# Varying an antibody Fv against a cysteine-rich CPCC domain-containing protein

The starting design is an antibody Fv that meets its target, a cysteine-rich CPCC domain-containing protein from Gammaproteobacteria, with both variable domains.

Target: MRDLPCPCCGFVTLECEYGSYDICPLCGWEDDAVQLANPTSEGGANSISLADAQMSLLNEYPITVRLAGGFRRGLGWRPLDANDLEAANVLKTVKHWHTIAVRFESEAYWLVNGTNDVKV

Starting design: VH: EVQLVQSGAEVKKPGSSVKVSCKASGYTSSSYEISWVRQAPGQGLEWMGEIVLIFGTPYYAQKFQGRVTITADESTSTAYMELSSLRSEDTAVYYCARTEYDFDEGAAYWGQGTLVTVSS VL: NFMLTQPHSVSESPGKTVTISCTRSSGNIGSQRVQWYQQRPGSAPTTVIYRDDKRLSGVPDRFSGSIDSSSNSASLTISGLKTEDEADYYCQSRDSRSKSRVFGGGTKLTVL

The predicted pose of the binder on its target:
Amino acid sequence: MRDLPCPCCGFVTLECEYGSYDICPLCGWEDDAVQLANPTSEGGANSISLADAQMSLLNEYPITVRLAGGFRRGLGWRPLDANDLEAANVLKTVKHWHTIAVRFESEAYWLVNGTNDVKV
Amino acid sequence: EVQLVQSGAEVKKPGSSVKVSCKASGYTSSSYEISWVRQAPGQGLEWMGEIVLIFGTPYYAQKFQGRVTITADESTSTAYMELSSLRSEDTAVYYCARTEYDFDEGAAYWGQGTLVTVSS
Amino acid sequence: NFMLTQPHSVSESPGKTVTISCTRSSGNIGSQRVQWYQQRPGSAPTTVIYRDDKRLSGVPDRFSGSIDSSSNSASLTISGLKTEDEADYYCQSRDSRSKSRVFGGGTKLTVL
């Protein structure tokens, strides 16, 4: 098992599978599987949404920064894009947001095309 | 306020199984975890496993792998823990603890405990 | 799994302040939230502190929790001790690698 990129900041700071409630030592994002499935939703382990937290974070650590606080940024990690936000907002109109979660790397839309090293 | 009521005390023979229930009442959420924790006489708290509702799969402490089964029935707001192949060392008070994320930001509420005595 | 180490017992007089430590053996204490449970003799545990420093509703404000990254520990502080505070206290965190909840060994608080 190896560490994973934080969904918010992209630095390889989280242990094991997603949804573990690990707190990223770099950006403070708490790994809440429900908020990962609902990146525009506030309220959960984090008071603000993943999207808002990331927007703030990327001002401090632009995508060109590859090393911070002794952590490397995951090669496969990418910031949220408009399609991610749109899909989340559409999903909210058809499902209660507490009924879905993202937990496995294969579900991790912040990671590009299976570039992760961690197996389920 | 969440209240948890467990099934009553049991006396069991070595080699048998026990199934303890834990029924939640009061205002509850769909975003919760149920842990099972036991306490042998004069000893500390020992985590046995948990079920995370939204994942639908339980996690077990290595010590209890193969002997413990944790399930939940949302229609009755009841969780169950079954421990098989009982030994005298399994004599303990068994607690359920429910962690609520939607309303109480991850606070745990505890059942009253169920004494299981294993004797020949 | 890591271990959480607590003193076996502490004692203090009514009105005084006691601090119960909870030291994590490996990995960072700040990687997961820490809870504190109170267990009076013959009773089930009850939550006093969750998410490091939040009091459960109904818990007196003389109970407080804190995290010290430099000593890799959490602390429960009880000020203005009352005889009703006499109980066992357990810290708890989570090991994300094993998915386990990890309890400290417990601390018996005696109020003399």

All structures and effects on binding described here are computed, not measured. Binder residues carry H: (heavy chain) or L: (light chain) and are numbered sequentially along each chain; target residues have no prefix.

The light chain faces an acidic surface. L:Arg33 and L:Arg51 pair with Glu30, L:Arg97 with Glu15, and L:Lys99 with Glu17. L:Gln32 and L:Ser96 hydrogen-bond to Asp22, and L:Ser31 bonds backbone to backbone with Ile23. In the heavy chain, CDR-H2 covers Ala33, Thr99 through Ala101, and Arg103, while CDR-H3 reaches Tyr21 and His98.

## Trial 1: L:Arg97→Asn

L:Arg97, in CDR-L3, forms a salt bridge with Glu15 and rests against Cys16. Versus the starting design, the asparagine variant is predicted to be a much weaker binder. It has no reliable placement on the target, perhaps because a short, neutral amide replaces neither arginine's charge nor its reach. Arginine stays.

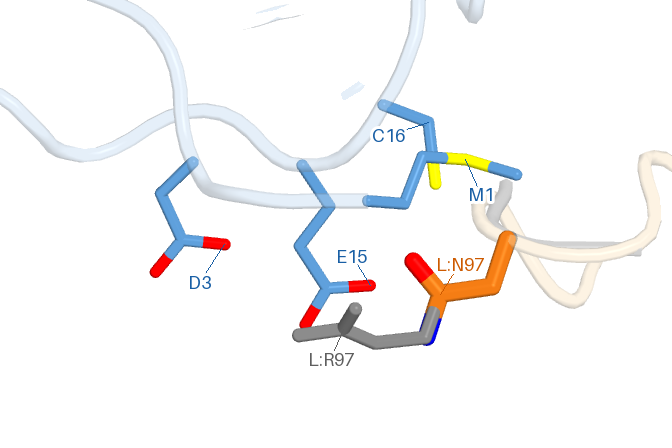
L:Arg97→Asn overlaid on the earlier design's pose, with the old side chain gray, the new one orange, and target Met1, Asp3, Glu15 and Cys16 blue. Each close-up shows one of several predicted models, with close polar atoms joined by dashes; the description keeps to bonds found in a majority of the models.

## Trial 2: H:Phe55→Tyr

H:Phe55, in CDR-H2, lies against Ala33 and Arg103. The tyrosine variant's predicted affinity comes out behind that of the starting design, so phenylalanine remains. The new contacts are uncertain, but the added hydroxyl may lack room or a hydrogen-bonding partner.

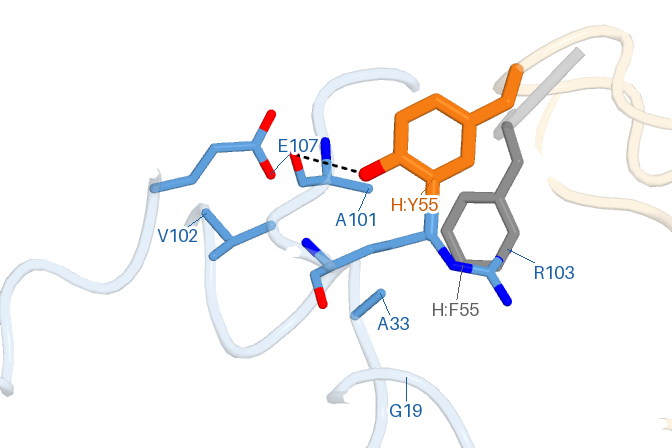
H:Phe55→Tyr with nearby target residues, including Ala33, Ala101 and Arg103.

## Trial 3: L:Ser96→Gln

L:Ser96, in CDR-L3, hydrogen-bonds to Asp22 on a target strand. Glutamine here seems strongly unfavorable to modelled binding and is dropped. No dependable bound arrangement emerges. Glutamine can donate hydrogen bonds too, but it is probably too long for a gap that serine spans.

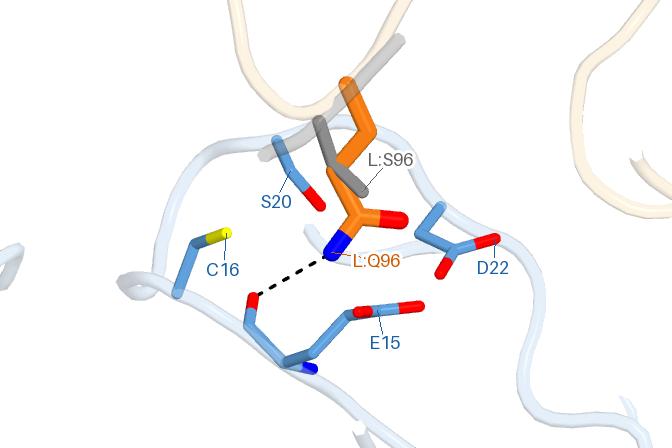
L:Ser96→Gln with target Glu15, Cys16, Ser20 and Asp22.

## Trial 4: L:Ser96→Arg

The same serine, the partner of Asp22, now becomes arginine. Compared with the starting design, this variant is expected to bind far more weakly, and serine is kept. Its position on the target is unresolved. A positive charge looks attractive beside aspartate, yet this result and the glutamine one suggest that size matters more here.

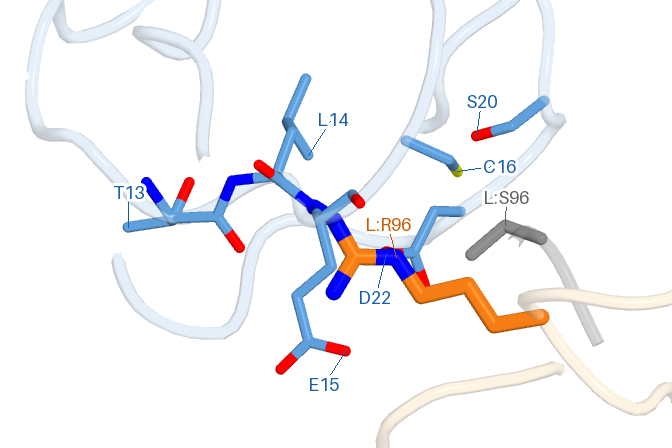
L:Ser96→Arg with target Thr13 through Cys16, Ser20 and Asp22.

## Trial 5: L:Lys99→Arg

L:Lys99, in CDR-L3, leans on Glu17 and forms a salt bridge with it. The variant's computed affinity comes out about even with the starting design's, so lysine carries on. Arginine hydrogen-bonds to the Gly19 backbone instead, apparently trading one polar interaction for another of similar value.

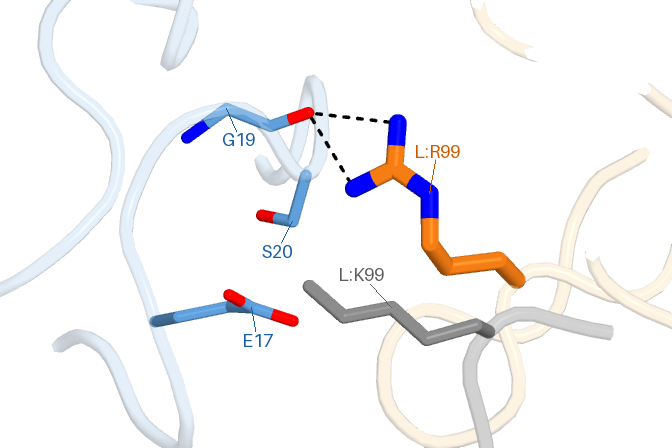
L:Lys99→Arg with target Glu17, Gly19 and Ser20.

## Trial 6: L:Gly30→Tyr

L:Gly30, in CDR-L1, only grazes Ile23. Placed in the starting design, tyrosine appears to weaken predicted binding and is not retained. Its contacts cannot be assigned with confidence. A bulky residue may distort the loop where neighboring L:Ser31 meets the target backbone.

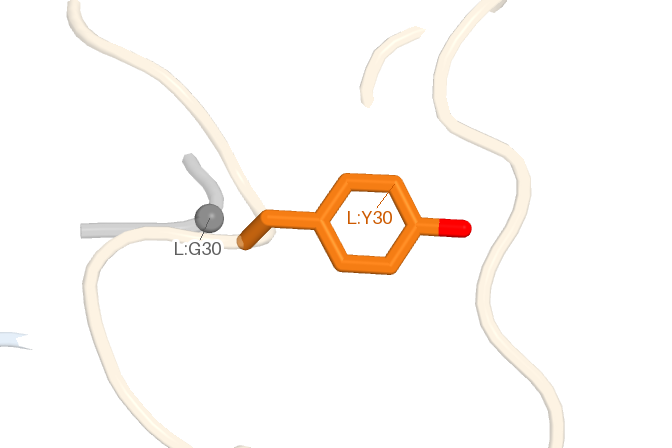
L:Gly30→Tyr, with no target residue close enough to draw.

## Trial 7: H:Glu105→Gly

H:Glu105, in CDR-H3, makes no lasting contact with the target. Versus the starting design, the glycine variant is predicted to be the stronger binder, and it becomes the best design so far. Glycine does not engage the target either, so contacts do not explain the gain. Removing a negative charge may ease repulsion from the acidic target, or glycine may let the loop settle differently.

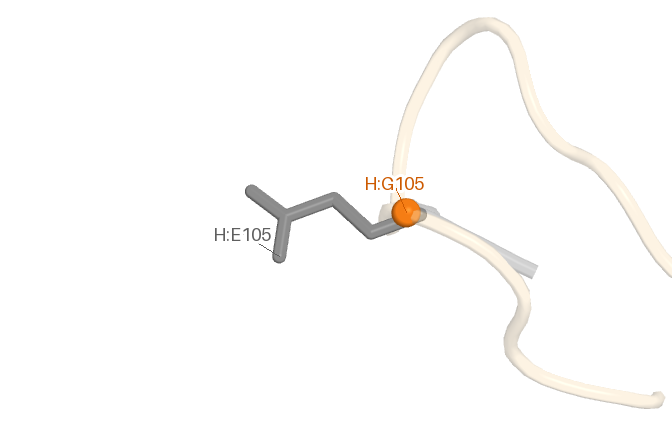
H:Glu105→Gly, with no target residue near enough to show.

## Trial 8: H:Tyr101→Ile

H:Tyr101, in CDR-H3, sits against Tyr21. Set against the best design so far, the isoleucine variant comes out far behind in predicted affinity and is discarded. How it would dock is unclear. Isoleucine is hydrophobic, but its branched shape probably cannot stand in for a broad, flat ring.

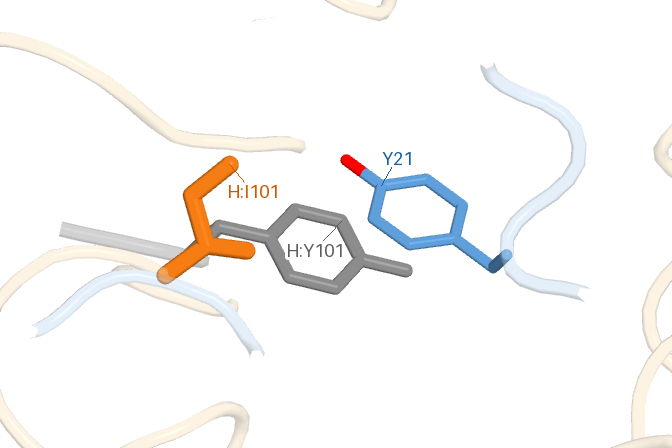
H:Tyr101→Ile with target Tyr21.

## Trial 9: H:Tyr101→Phe

This mutation keeps the ring that meets Tyr21 and removes only its hydroxyl. It seems unfavorable to computed binding, though less so than isoleucine, and tyrosine stays. Phenylalanine still touches Tyr21, and H:Ile54 gains contact with Val34. Taken together, the two substitutions suggest that ring and hydroxyl each contribute.

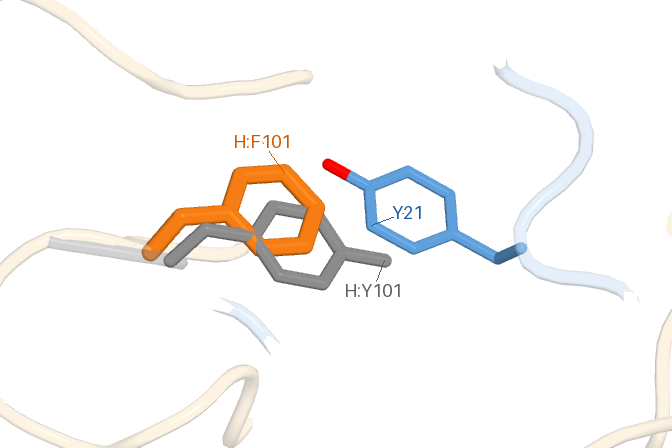
H:Tyr101→Phe with target Tyr21.

## Trial 10: L:Arg33→Tyr

L:Arg33, in CDR-L1, lies along Ile23 and forms a salt bridge with Glu30. The tyrosine variant is expected to bind much more weakly than the best design so far and is set aside. It yields no trustworthy complex. A ring might cover Ile23, but it offers Glu30 no counter-charge.

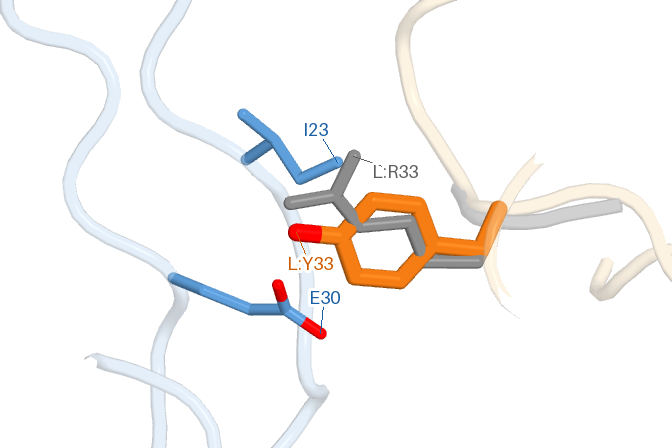
L:Arg33→Tyr overlaid on the earlier design's pose, with target Ile23 and Glu30.

## Trial 11: H:Ser30→Gly

H:Ser30, in CDR-H1, touches His98 on a target helix in the best design so far. With glycine, predicted affinity comes out roughly level, and serine is retained. Glycine only brushes His98, while H:Ile54 picks up Val34. Either the serine contact is worth little or the new packing offsets its loss.

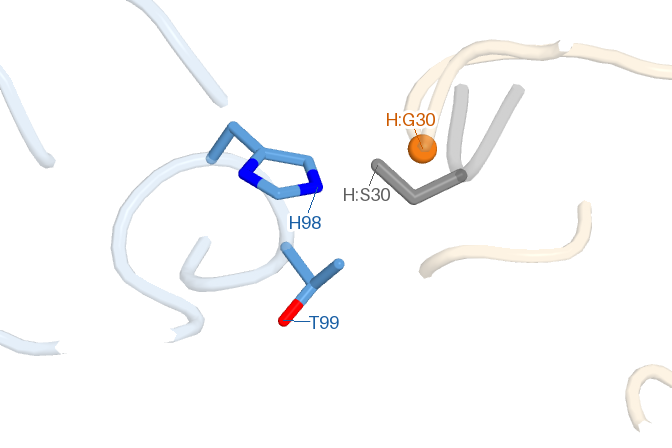
H:Ser30→Gly with target His98 and Thr99.

## Trial 12: L:Arg51→Ile

L:Arg51, in CDR-L2, pairs with Glu30 and hydrogen-bonds to the Ala45 backbone. In the best design so far, isoleucine looks highly unfavorable to modelled binding, so arginine stays. The variant cannot be placed reliably. Its nonpolar side chain can make neither interaction, which likely accounts for the loss.

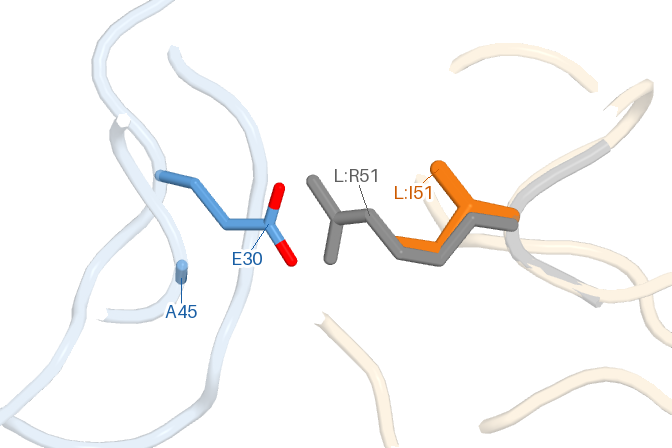
L:Arg51→Ile overlaid on the earlier design's pose, with target Glu30 and Ala45.

## Trial 13: L:Lys99→His

L:Lys99, still packed against Glu17 and salt-bridged to it, becomes histidine. This variant is predicted to bind more strongly than the best design so far, and the mutation is carried forward alongside H:Glu105→Gly. Histidine hydrogen-bonds to Glu17, and H:Ser31 gains contact with His98. Since histidine is usually neutral and arginine brings no gain, a compact polar fit may matter more here than charge.

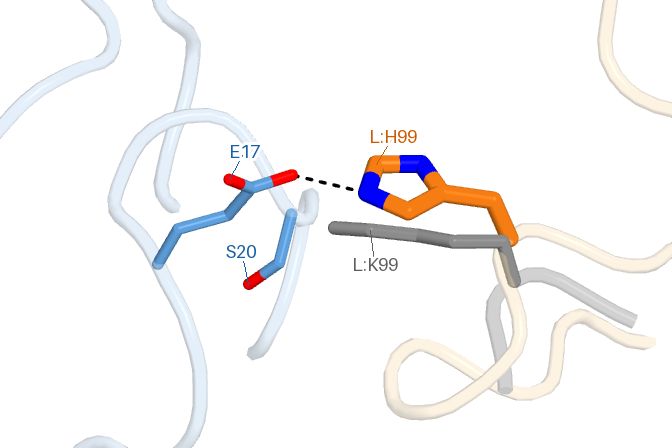
L:Lys99→His with target Glu17 and Ser20.

## Trial 14: L:Arg33→His

Histidine now replaces L:Arg33, the partner of Ile23 and Glu30. Computed affinity falls far behind that of the best design so far, and arginine is kept. The bound geometry is uncertain. As with tyrosine, the likely problem is the loss of a long, positively charged side chain that reaches Glu30.

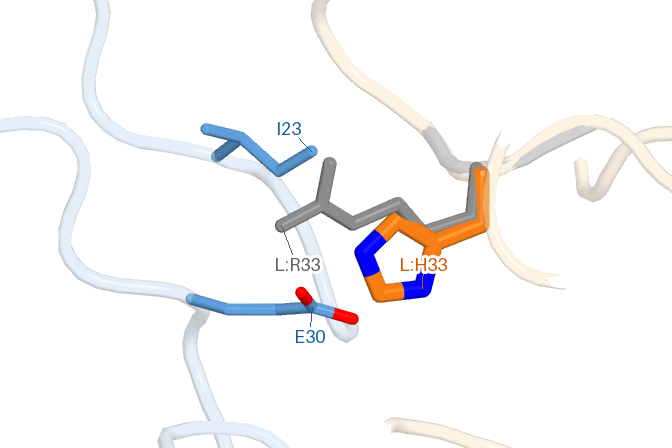
L:Arg33→His overlaid on the earlier design's pose, with target Ile23 and Glu30.

## Trial 15: H:Asp104→Ala

H:Asp104, in CDR-H3, has no consistent partner on the target. Added to the best design so far, alanine seems favorable to predicted binding and is adopted. It nestles against Ala45, while H:Tyr32 gains contact with Tyr21 and H:Ser31 loses its contact with His98. A methyl group probably suits this spot better than a carboxylate, which nearby Glu30 would repel.

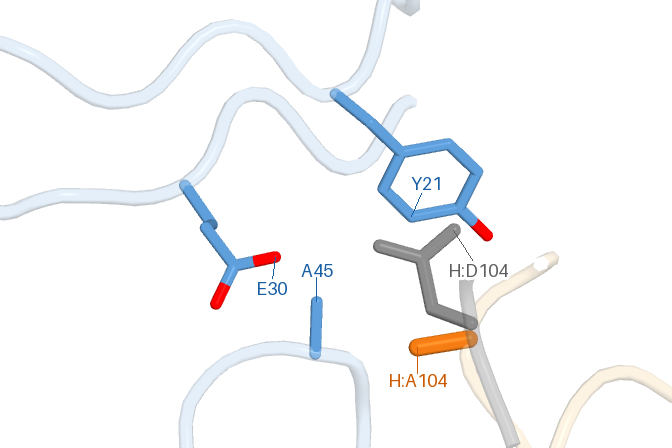
H:Asp104→Ala with target Tyr21, Glu30 and Ala45.

## The final design

The best design overall is H:Asp104→Ala/H:Glu105→Gly/L:Lys99→His, which is predicted to bind far better than the starting design.

Final design: VH: EVQLVQSGAEVKKPGSSVKVSCKASGYTSSSYEISWVRQAPGQGLEWMGEIVLIFGTPYYAQKFQGRVTITADESTSTAYMELSSLRSEDTAVYYCARTEYDFAGGAAYWGQGTLVTVSS VL: NFMLTQPHSVSESPGKTVTISCTRSSGNIGSQRVQWYQQRPGSAPTTVIYRDDKRLSGVPDRFSGSIDSSSNSASLTISGLKTEDEADYYCQSRDSRSHSRVFGGGTKLTVL

Its interface is modelled with confidence and preserves the light chain's hold on Asp22, Ile23 and Glu30. H:Tyr101 now hydrogen-bonds to Asp32 and lies among Asp32, Val34, Gly44 and His98, leaving Tyr21 to H:Tyr32. L:Arg97 rests on Met1 and Cys16 without its Glu15 salt bridge, and the bond from L:His99 to Glu17 is no longer evident. Explanations that depend on those earlier contacts therefore remain tentative.

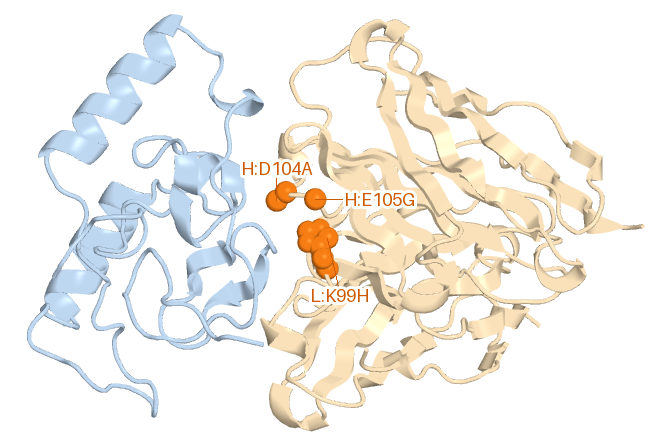
The final complex, with the target pale blue, the binder pale orange, and side chains that differ from the start as orange spheres.

## What this target wants from a binder

On the light chain, the predictions favor L:Arg33 and L:Arg51 at Glu30, the small hydroxyl side chain of L:Ser96 at Asp22, and the long L:Arg97 beside Cys16. They prefer L:His99 to either lysine or arginine.

On the heavy chain, they favor particular aromatics: H:Tyr101 with its hydroxyl and H:Phe55 without one. The hydrogen bonds from H:Thr57 and H:Tyr59 to Arg103 appear in both the starting and final designs, although no trial tests them. Small, neutral H:Ala104 and H:Gly105 fare better than acidic residues at these CDR-H3 positions.

The predictions argue against replacing the interface arginines with neutral residues, adding bulk at L:Gly30 or L:Ser96, and leaving unpaired negative charges in CDR-H3 near this acidic target.